# Nanobody edits against a carboxymuconolactone decarboxylase family protein

Target, a carboxymuconolactone decarboxylase family protein from Chengkuizengella: MSFDKGISNIKEIAGADGIHAVEAIQDLHPDIHKYIVQFGFGEIYSRSELDRKQQEMITISCLITLGDTANQLRFHFKAALNIGITPQELFGIVIHCIPYAGFPRVLNALQIAKEIIDEAN

Starting nanobody, numbered sequentially along the chain: QVQLVESGGGLVQAGASLRLSCAASGSYSTSGAHRMGWYRQAPGKQRELVAAITLRSDRTNYADSVKGRFTISRDRAKNMVYLQMNSLKPEDTAVYYCNFLDVQGLGYEASWGQGTQVTVSS

In silico complex, binder last:
Amino acid sequence: MSFDKGISNIKEIAGADGIHAVEAIQDLHPDIHKYIVQFGFGEIYSRSELDRKQQEMITISCLITLGDTANQLRFHFKAALNIGITPQELFGIVIHCIPYAGFPRVLNALQIAKEIIDEAN
Amino acid sequence: QVQLVESGGGLVQAGASLRLSCAASGSYSTSGAHRMGWYRQAPGKQRELVAAITLRSDRTNYADSVKGRFTISRDRAKNMVYLQMNSLKPEDTAVYYCNFLDVQGLGYEASWGQGTQVTVSS
């Protein structure tokens, strides 16, 4: 079932802390939690065209460009490291966004990436 | 920062019970969702979630391997979280860690206890 697949994918991508954080969304609204788990992670992330690293690079780039997404960037930077994106690659993803998202959004994201990488050491 | 102190681990025989306690202190964001829980790590294995409780709503989650045997609960006044572990099996042998998550829009900050050893002999 897509919900159970979503839980499994979140555990794989974001680890035990990440699944625990996603479960906290139930307290905001149980339907939003269901849509995130079942559709976002259960259906979209279960597509086979892109591997886990490619998926996270796209998600991070979209979040940087969208802006006002610091909390979601914190989640996905941790997830990226968990699935094996290196700190060098993560900085590369963020920097690559400059011509398309602009310096202000990228500077905000870079600070978050630095914090997350420093926490992992 | 949230500080966590675990207690209650030990050596027991299969089929016995143990009760783990976790005292939380310190400060955290007032706007976040706050969850406390127990993770365990056996030698050579990844740390896994055992049980969690949301501090605002008392909503609980359990790993499939412990459902029906373990119960997580809390004392709101003392800021304590407990794990009642019944019908213990040798497979439950692990270091058990208390965890506190401050969660905002999927972003999270985690705090961990030092861990308490639980050993279940056959």

All structures and effects on binding were computed predictions, and none was measured.

## Contacts of the CDR loops

The first step changed binder Ala110 to Asp, at a CDR3 position that only grazed target Asp17. The predicted call on this edit was worse binding, and the starting design remained the template. The variant had no reliable binding pose. A carboxylate placed near Asp17 may have been repelled by it.

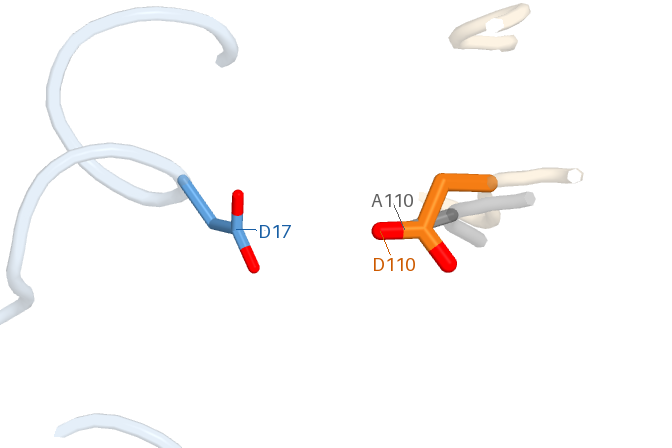
Ala110 to Asp beside target Asp17, with the old side chain in gray, the new one in orange and target residues in blue. The close-ups each come from a single predicted structure, whose polar contacts are dashed; only those that persist from model to model count as bonds in the text.

The next step changed Arg56 to Lys in CDR2, where the arginine had no persistent contact with the target. Following this edit, the binder was predicted to bind more strongly, and it became the template. Lys56 also made no lasting contact, and binder Thr54 lost its hydrogen bond to target Asp27, so the contacts did not explain the gain.

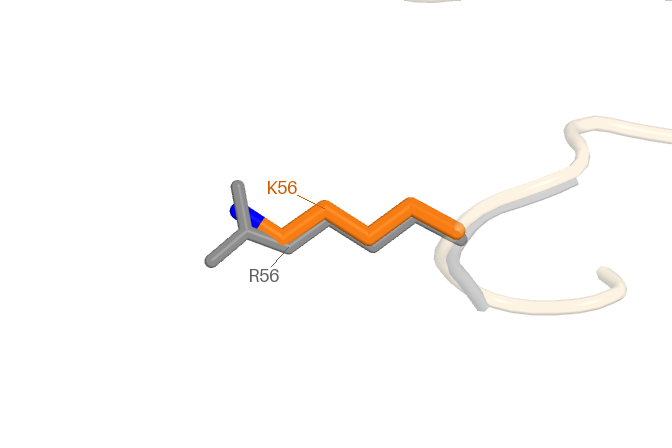
Arg56 to Lys, with no target residue near enough to be drawn.

In CDR3, the edit Tyr108 to Asn replaced a residue that lay against target Asp17, Gly18, Ala21, Phe75 and Lys78 and hydrogen-bonded to Lys78 through its backbone. The bottom line was much poorer predicted binding, and the template stayed. No dependable pose emerged. A small polar amide probably could not replace the broad ring that bridged these helical stretches of the target.

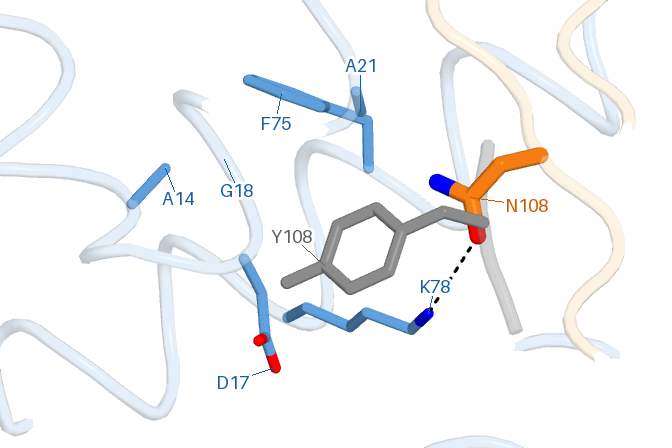
Tyr108 to Asn among target Asp17, Gly18, Ala21, Phe75 and Lys78.

One step combined Arg35 to Ala in CDR1 with Gly107 to Met in CDR3. Arg35 had hydrogen-bonded to target His20 and packed against His20 and Ala24, while Gly107 had paired backbone to backbone with target Asn71. In this binder, the pair sharply reduced predicted binding and was dropped. The variant could not be placed with confidence. Either the lost arginine contacts or added bulk at a close backbone pairing could have been responsible, and this step could not separate them.

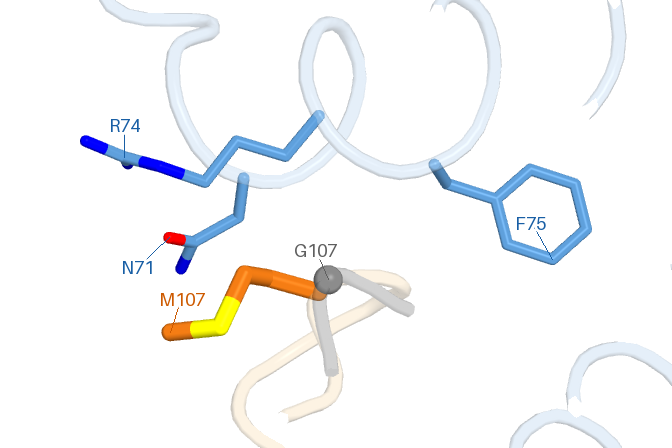
Gly107 to Met near target Asn71, Arg74 and Phe75.

Another step paired Ala33 to Val in CDR1 with Glu109 to Lys in CDR3. Ala33 had brushed target Ala24, and Glu109 had sat near the like charge of target Glu119. For this variant, the interface was predicted to bind better, and both edits entered the template. Val33 packed against target Ala24, Asp27 and Leu28, while Lys109 lightly contacted Lys78 and Glu119. Binder Arg35 gained a salt bridge to Asp27, Thr54 recovered its bond to Asp27, and Ala52 met His20. Fuller nonpolar packing and relief of charge repulsion were both plausible causes, but neither edit was tested alone.

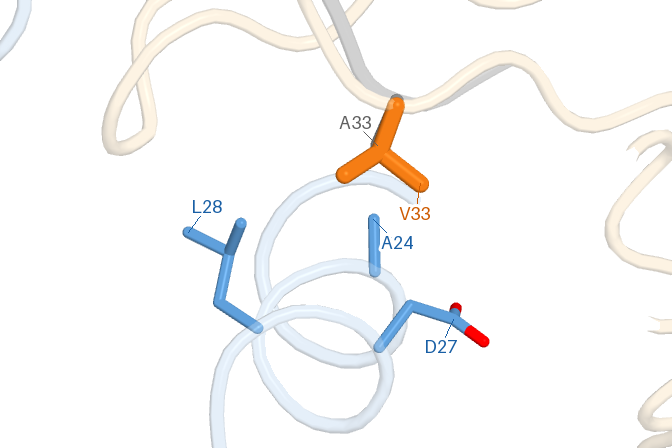
Ala33 to Val beside target Ala24, Asp27 and Leu28.

## The target helix from His20 to Leu28

The following step changed Leu101 to Val in CDR3, where leucine had rested on target His20 and Ala21. The computed call was worse binding, so leucine stayed. Val101 kept His20 but no longer reached Ala21, and framework Leu49 also lost its packing on His20. The shorter side chain apparently covered too little of the helix face.

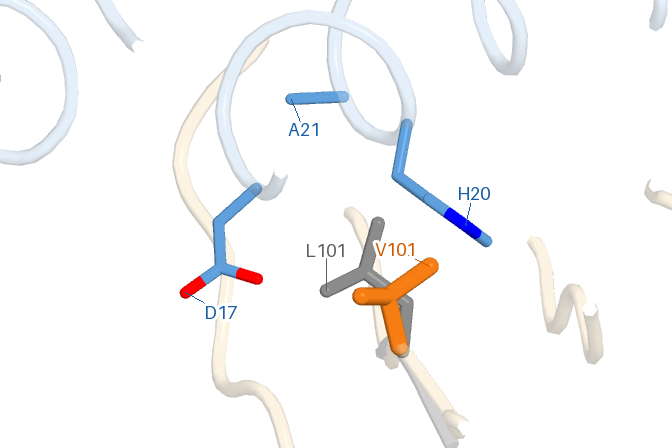
Leu101 to Val near target Asp17, His20 and Ala21.

The edit Val33 to His replaced the CDR1 side chain lying against target Ala24, Asp27 and Leu28. Following it, the binder was expected to bind more weakly, and the template was unchanged. His33 retained Ala24 and Asp27 but lost Leu28. A flat, polar ring probably suited this partly nonpolar patch less well than compact valine.

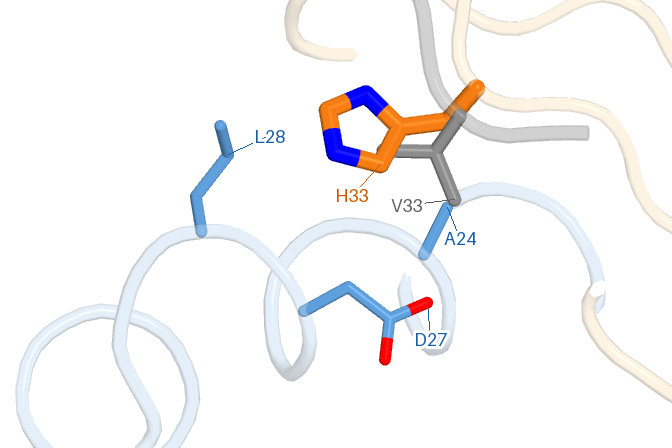
Val33 to His beside target Ala24, Asp27 and Leu28.

In CDR2, the edit Arg59 to Lys replaced a residue that had hydrogen-bonded to the backbone of target Glu23, bonded to and packed against Gln26, and formed a salt bridge with Asp27. The bottom line was poorer predicted binding, and arginine was retained. Lys59 only skimmed Gln26 and Asp27, and binder Arg35 and Thr54 lost their links to Asp27. Positive charge alone was evidently insufficient, perhaps because arginine's guanidinium group can donate hydrogen bonds over a wider span.

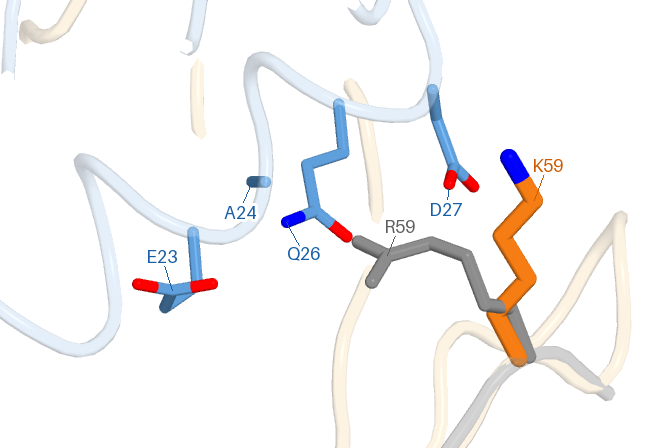
Arg59 to Lys near target Glu23, Ala24, Gln26 and Asp27.

The next step changed Leu101 to Pro, again at the CDR3 contact with target His20 and Ala21. In this binder, the edit greatly reduced modelled binding and was not kept. No trustworthy pose was found. Like valine, proline lacks leucine's reach, but it also removes a backbone hydrogen-bond donor and restricts the chain, which may have distorted the base of the loop.

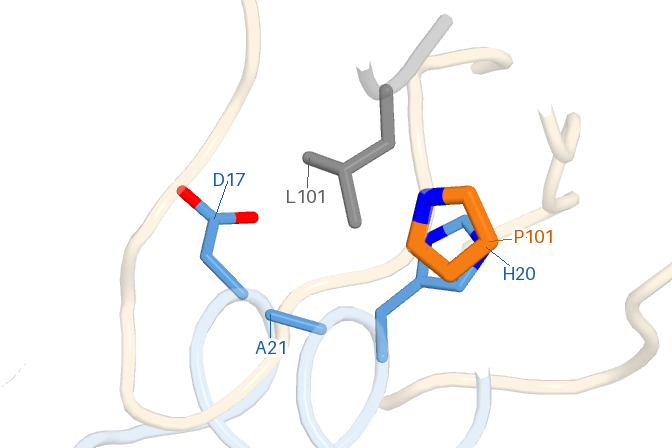
Leu101 to Pro, with the variant laid onto the template's pose beside target Asp17, His20 and Ala21.

## The middle of CDR3

The edit Gly105 to Leu added a side chain to a binder residue whose backbone hydrogen-bonded to target Gln72. For this variant, the interface was predicted to bind worse, so glycine stayed. Leu105 preserved that bond and added packing against target Asn71, but binder Val33 lost contact with Leu28. The added bulk may have shifted the binder, or the loop may have needed glycine's flexibility.

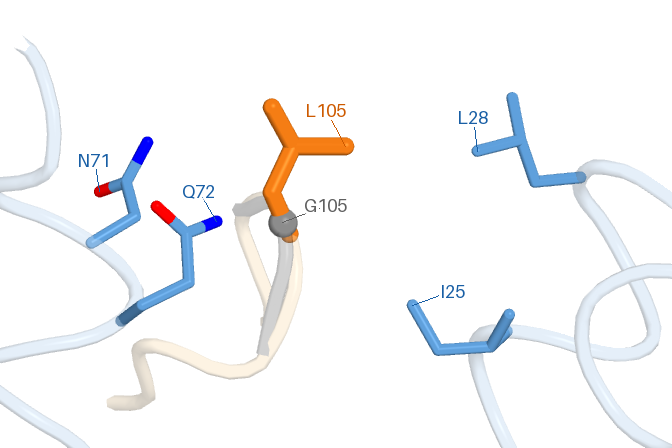
Gly105 to Leu near target Ile25, Leu28, Asn71 and Gln72.

The following step changed Val103 to Tyr, where the binder's valine had sat against target Ala21 and Ala24. The predicted call was far worse binding, and the template stayed. The variant had no well-defined pose. These small alanines let the helix approach CDR3 closely, probably leaving too little room for an aromatic ring.

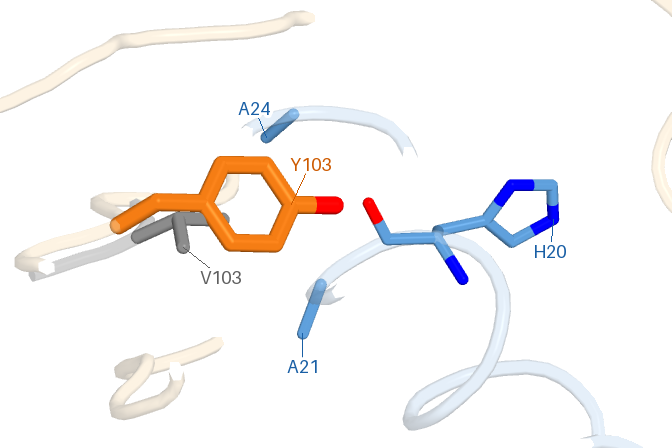
Val103 to Tyr beside target His20, Ala21 and Ala24.

One step joined Asn61 to Ala in CDR2 with Leu106 to Trp in CDR3. Asn61 had made only glancing contact with target Glu23, while Leu106 had nestled among Val22, Ile25 and Phe75. Following these edits, the binder was predicted to bind much more weakly, and neither was kept. Ala61 had no stable contact. Trp106 retained Ile25 and Phe75 and reached target Ile36 and Gln72, but left Val22. Binder Arg35 and Tyr39 lost hydrogen bonds to His20, and Ala52 lost its packing there. An oversized ring could have displaced the binder, although a contribution from Ala61 could not be excluded.

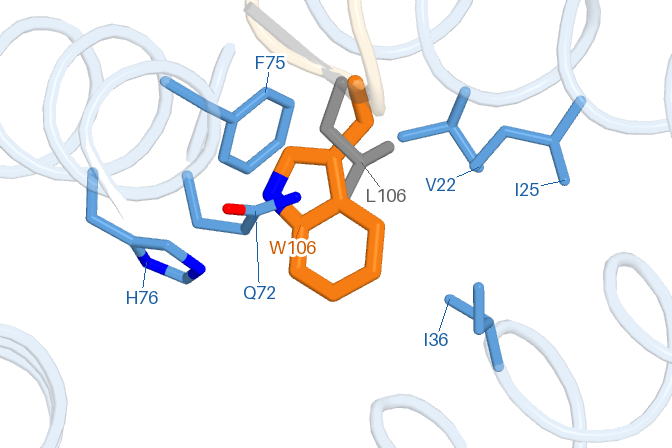
Leu106 to Trp among target Val22, Ile25, Ile36, Gln72, Phe75 and His76.

## The surroundings of target His20

In CDR1, the edit Gly37 to Arg replaced a residue at the margin of contact with target His20. The bottom line was poorer computed binding, and glycine was retained. Arg37 only brushed target Asp17 and His20, forming no salt bridge. Nearby Arg35 lost its hold on both His20 and Asp27, suggesting that another long, positive side chain crowded or repelled it.

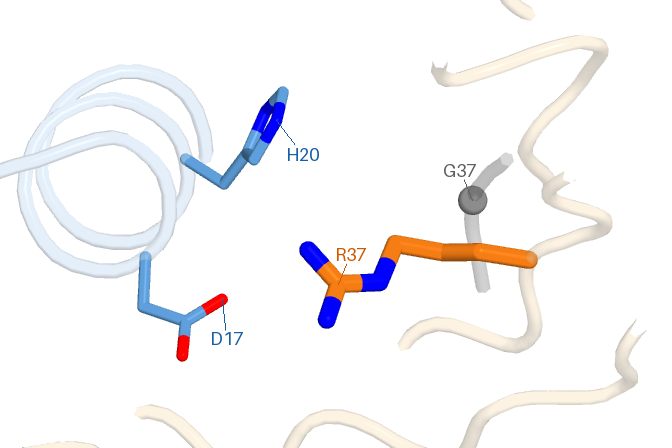
Gly37 to Arg near target Asp17 and His20.

The next step changed Asn99 to Leu in CDR3, where the asparagine had hydrogen-bonded to target His20. In this binder, the edit reduced predicted binding and was set aside. Leu99 packed against His20, and binder Tyr108 gained a bond to the backbone of Gly18. However, binder Tyr39 lost its bond to Asp17, Leu49 left His20, and Leu101 left Ala21. Nonpolar packing seemed a poor substitute for the amide's hydrogen bond to the histidine.

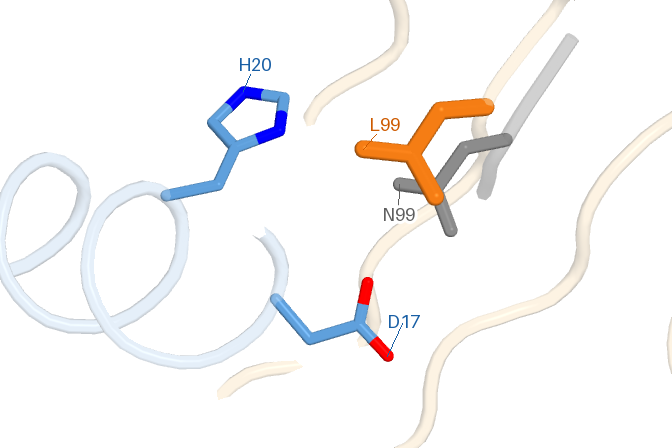
Asn99 to Leu near target Asp17 and His20.

The edit Arg35 to Ala was then made alone. In this template, Arg35 had hydrogen-bonded to target His20, packed against His20 and Ala24, and formed a salt bridge with Asp27. For this variant, the interface was predicted to bind better, and it became the template. Ala35 only grazed His20 and Ala24. Binder Tyr39 lost its bond to His20, Ala52 its packing there, and Arg59 its bond to Glu23. In exchange, Val33 reached target Ile25, and the backbones of Leu55 and Lys56 bonded to Asp27. Removing the long side chain may have let CDR1 and CDR2 settle closer to the helix. This pointed to Gly107 to Met as the likelier cause of the earlier pair's loss, although the templates differed.

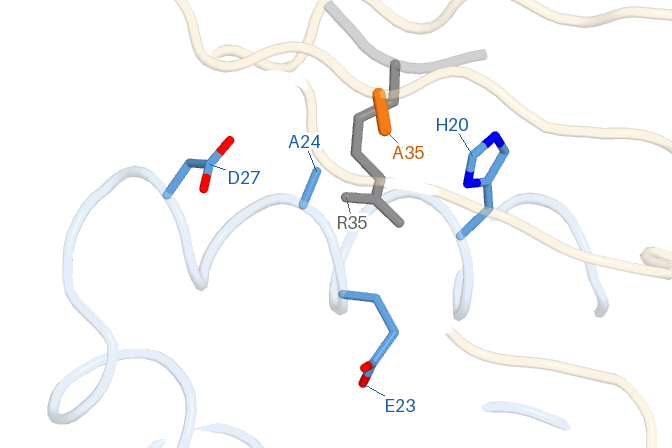
Arg35 to Ala beside target His20, Glu23, Ala24 and Asp27.

## The resulting interface

The best design overall carried Ala33 to Val, Arg35 to Ala, Arg56 to Lys and Glu109 to Lys. It was predicted to bind far better than the starting nanobody, with a confidently modelled interface.

Final sequence: QVQLVESGGGLVQAGASLRLSCAASGSYSTSGVHAMGWYRQAPGKQRELVAAITLKSDRTNYADSVKGRFTISRDRAKNMVYLQMNSLKPEDTAVYYCNFLDVQGLGYKASWGQGTQVTVSS

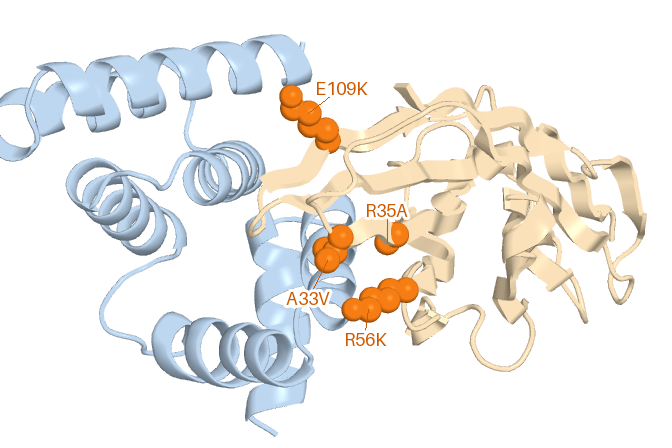
The final complex, with the target in pale blue, the binder in pale orange and side chains that differ from the start as orange spheres.

The predictions favored a CDR3 fitted closely between the target's helices. It needed leucine's reach at 101 for His20 and Ala21, compact valine at 103 against Ala21 and Ala24, and a broad aromatic at 108 across Asp17, Ala21, Phe75 and Lys78. Leu106 covered Val22, Ile25 and Phe75, while backbone bonds from Gln104, Gly105 and Gly107 held Asn71 and Gln72.

Along the His20 helix, the predictions favored a hydrogen-bonding amide at binder position 99, supported by framework Tyr39 and Leu49, with valine at 33 and small residues at 35 and 37. CDR2 residues Thr54 to Ser57 supplied hydrogen bonds to target Asp27, and arginine was preferred to lysine at 59, beside Gln26.

They disfavored a shorter or rigid residue at 101, a small polar one at 108, histidine at 33, and added bulk at 37, 103 and 105. Bulk at 106 and 107 was also suspect, though tested only in pairs. Acidic side chains near target Asp17, and possibly Glu119, appeared best avoided.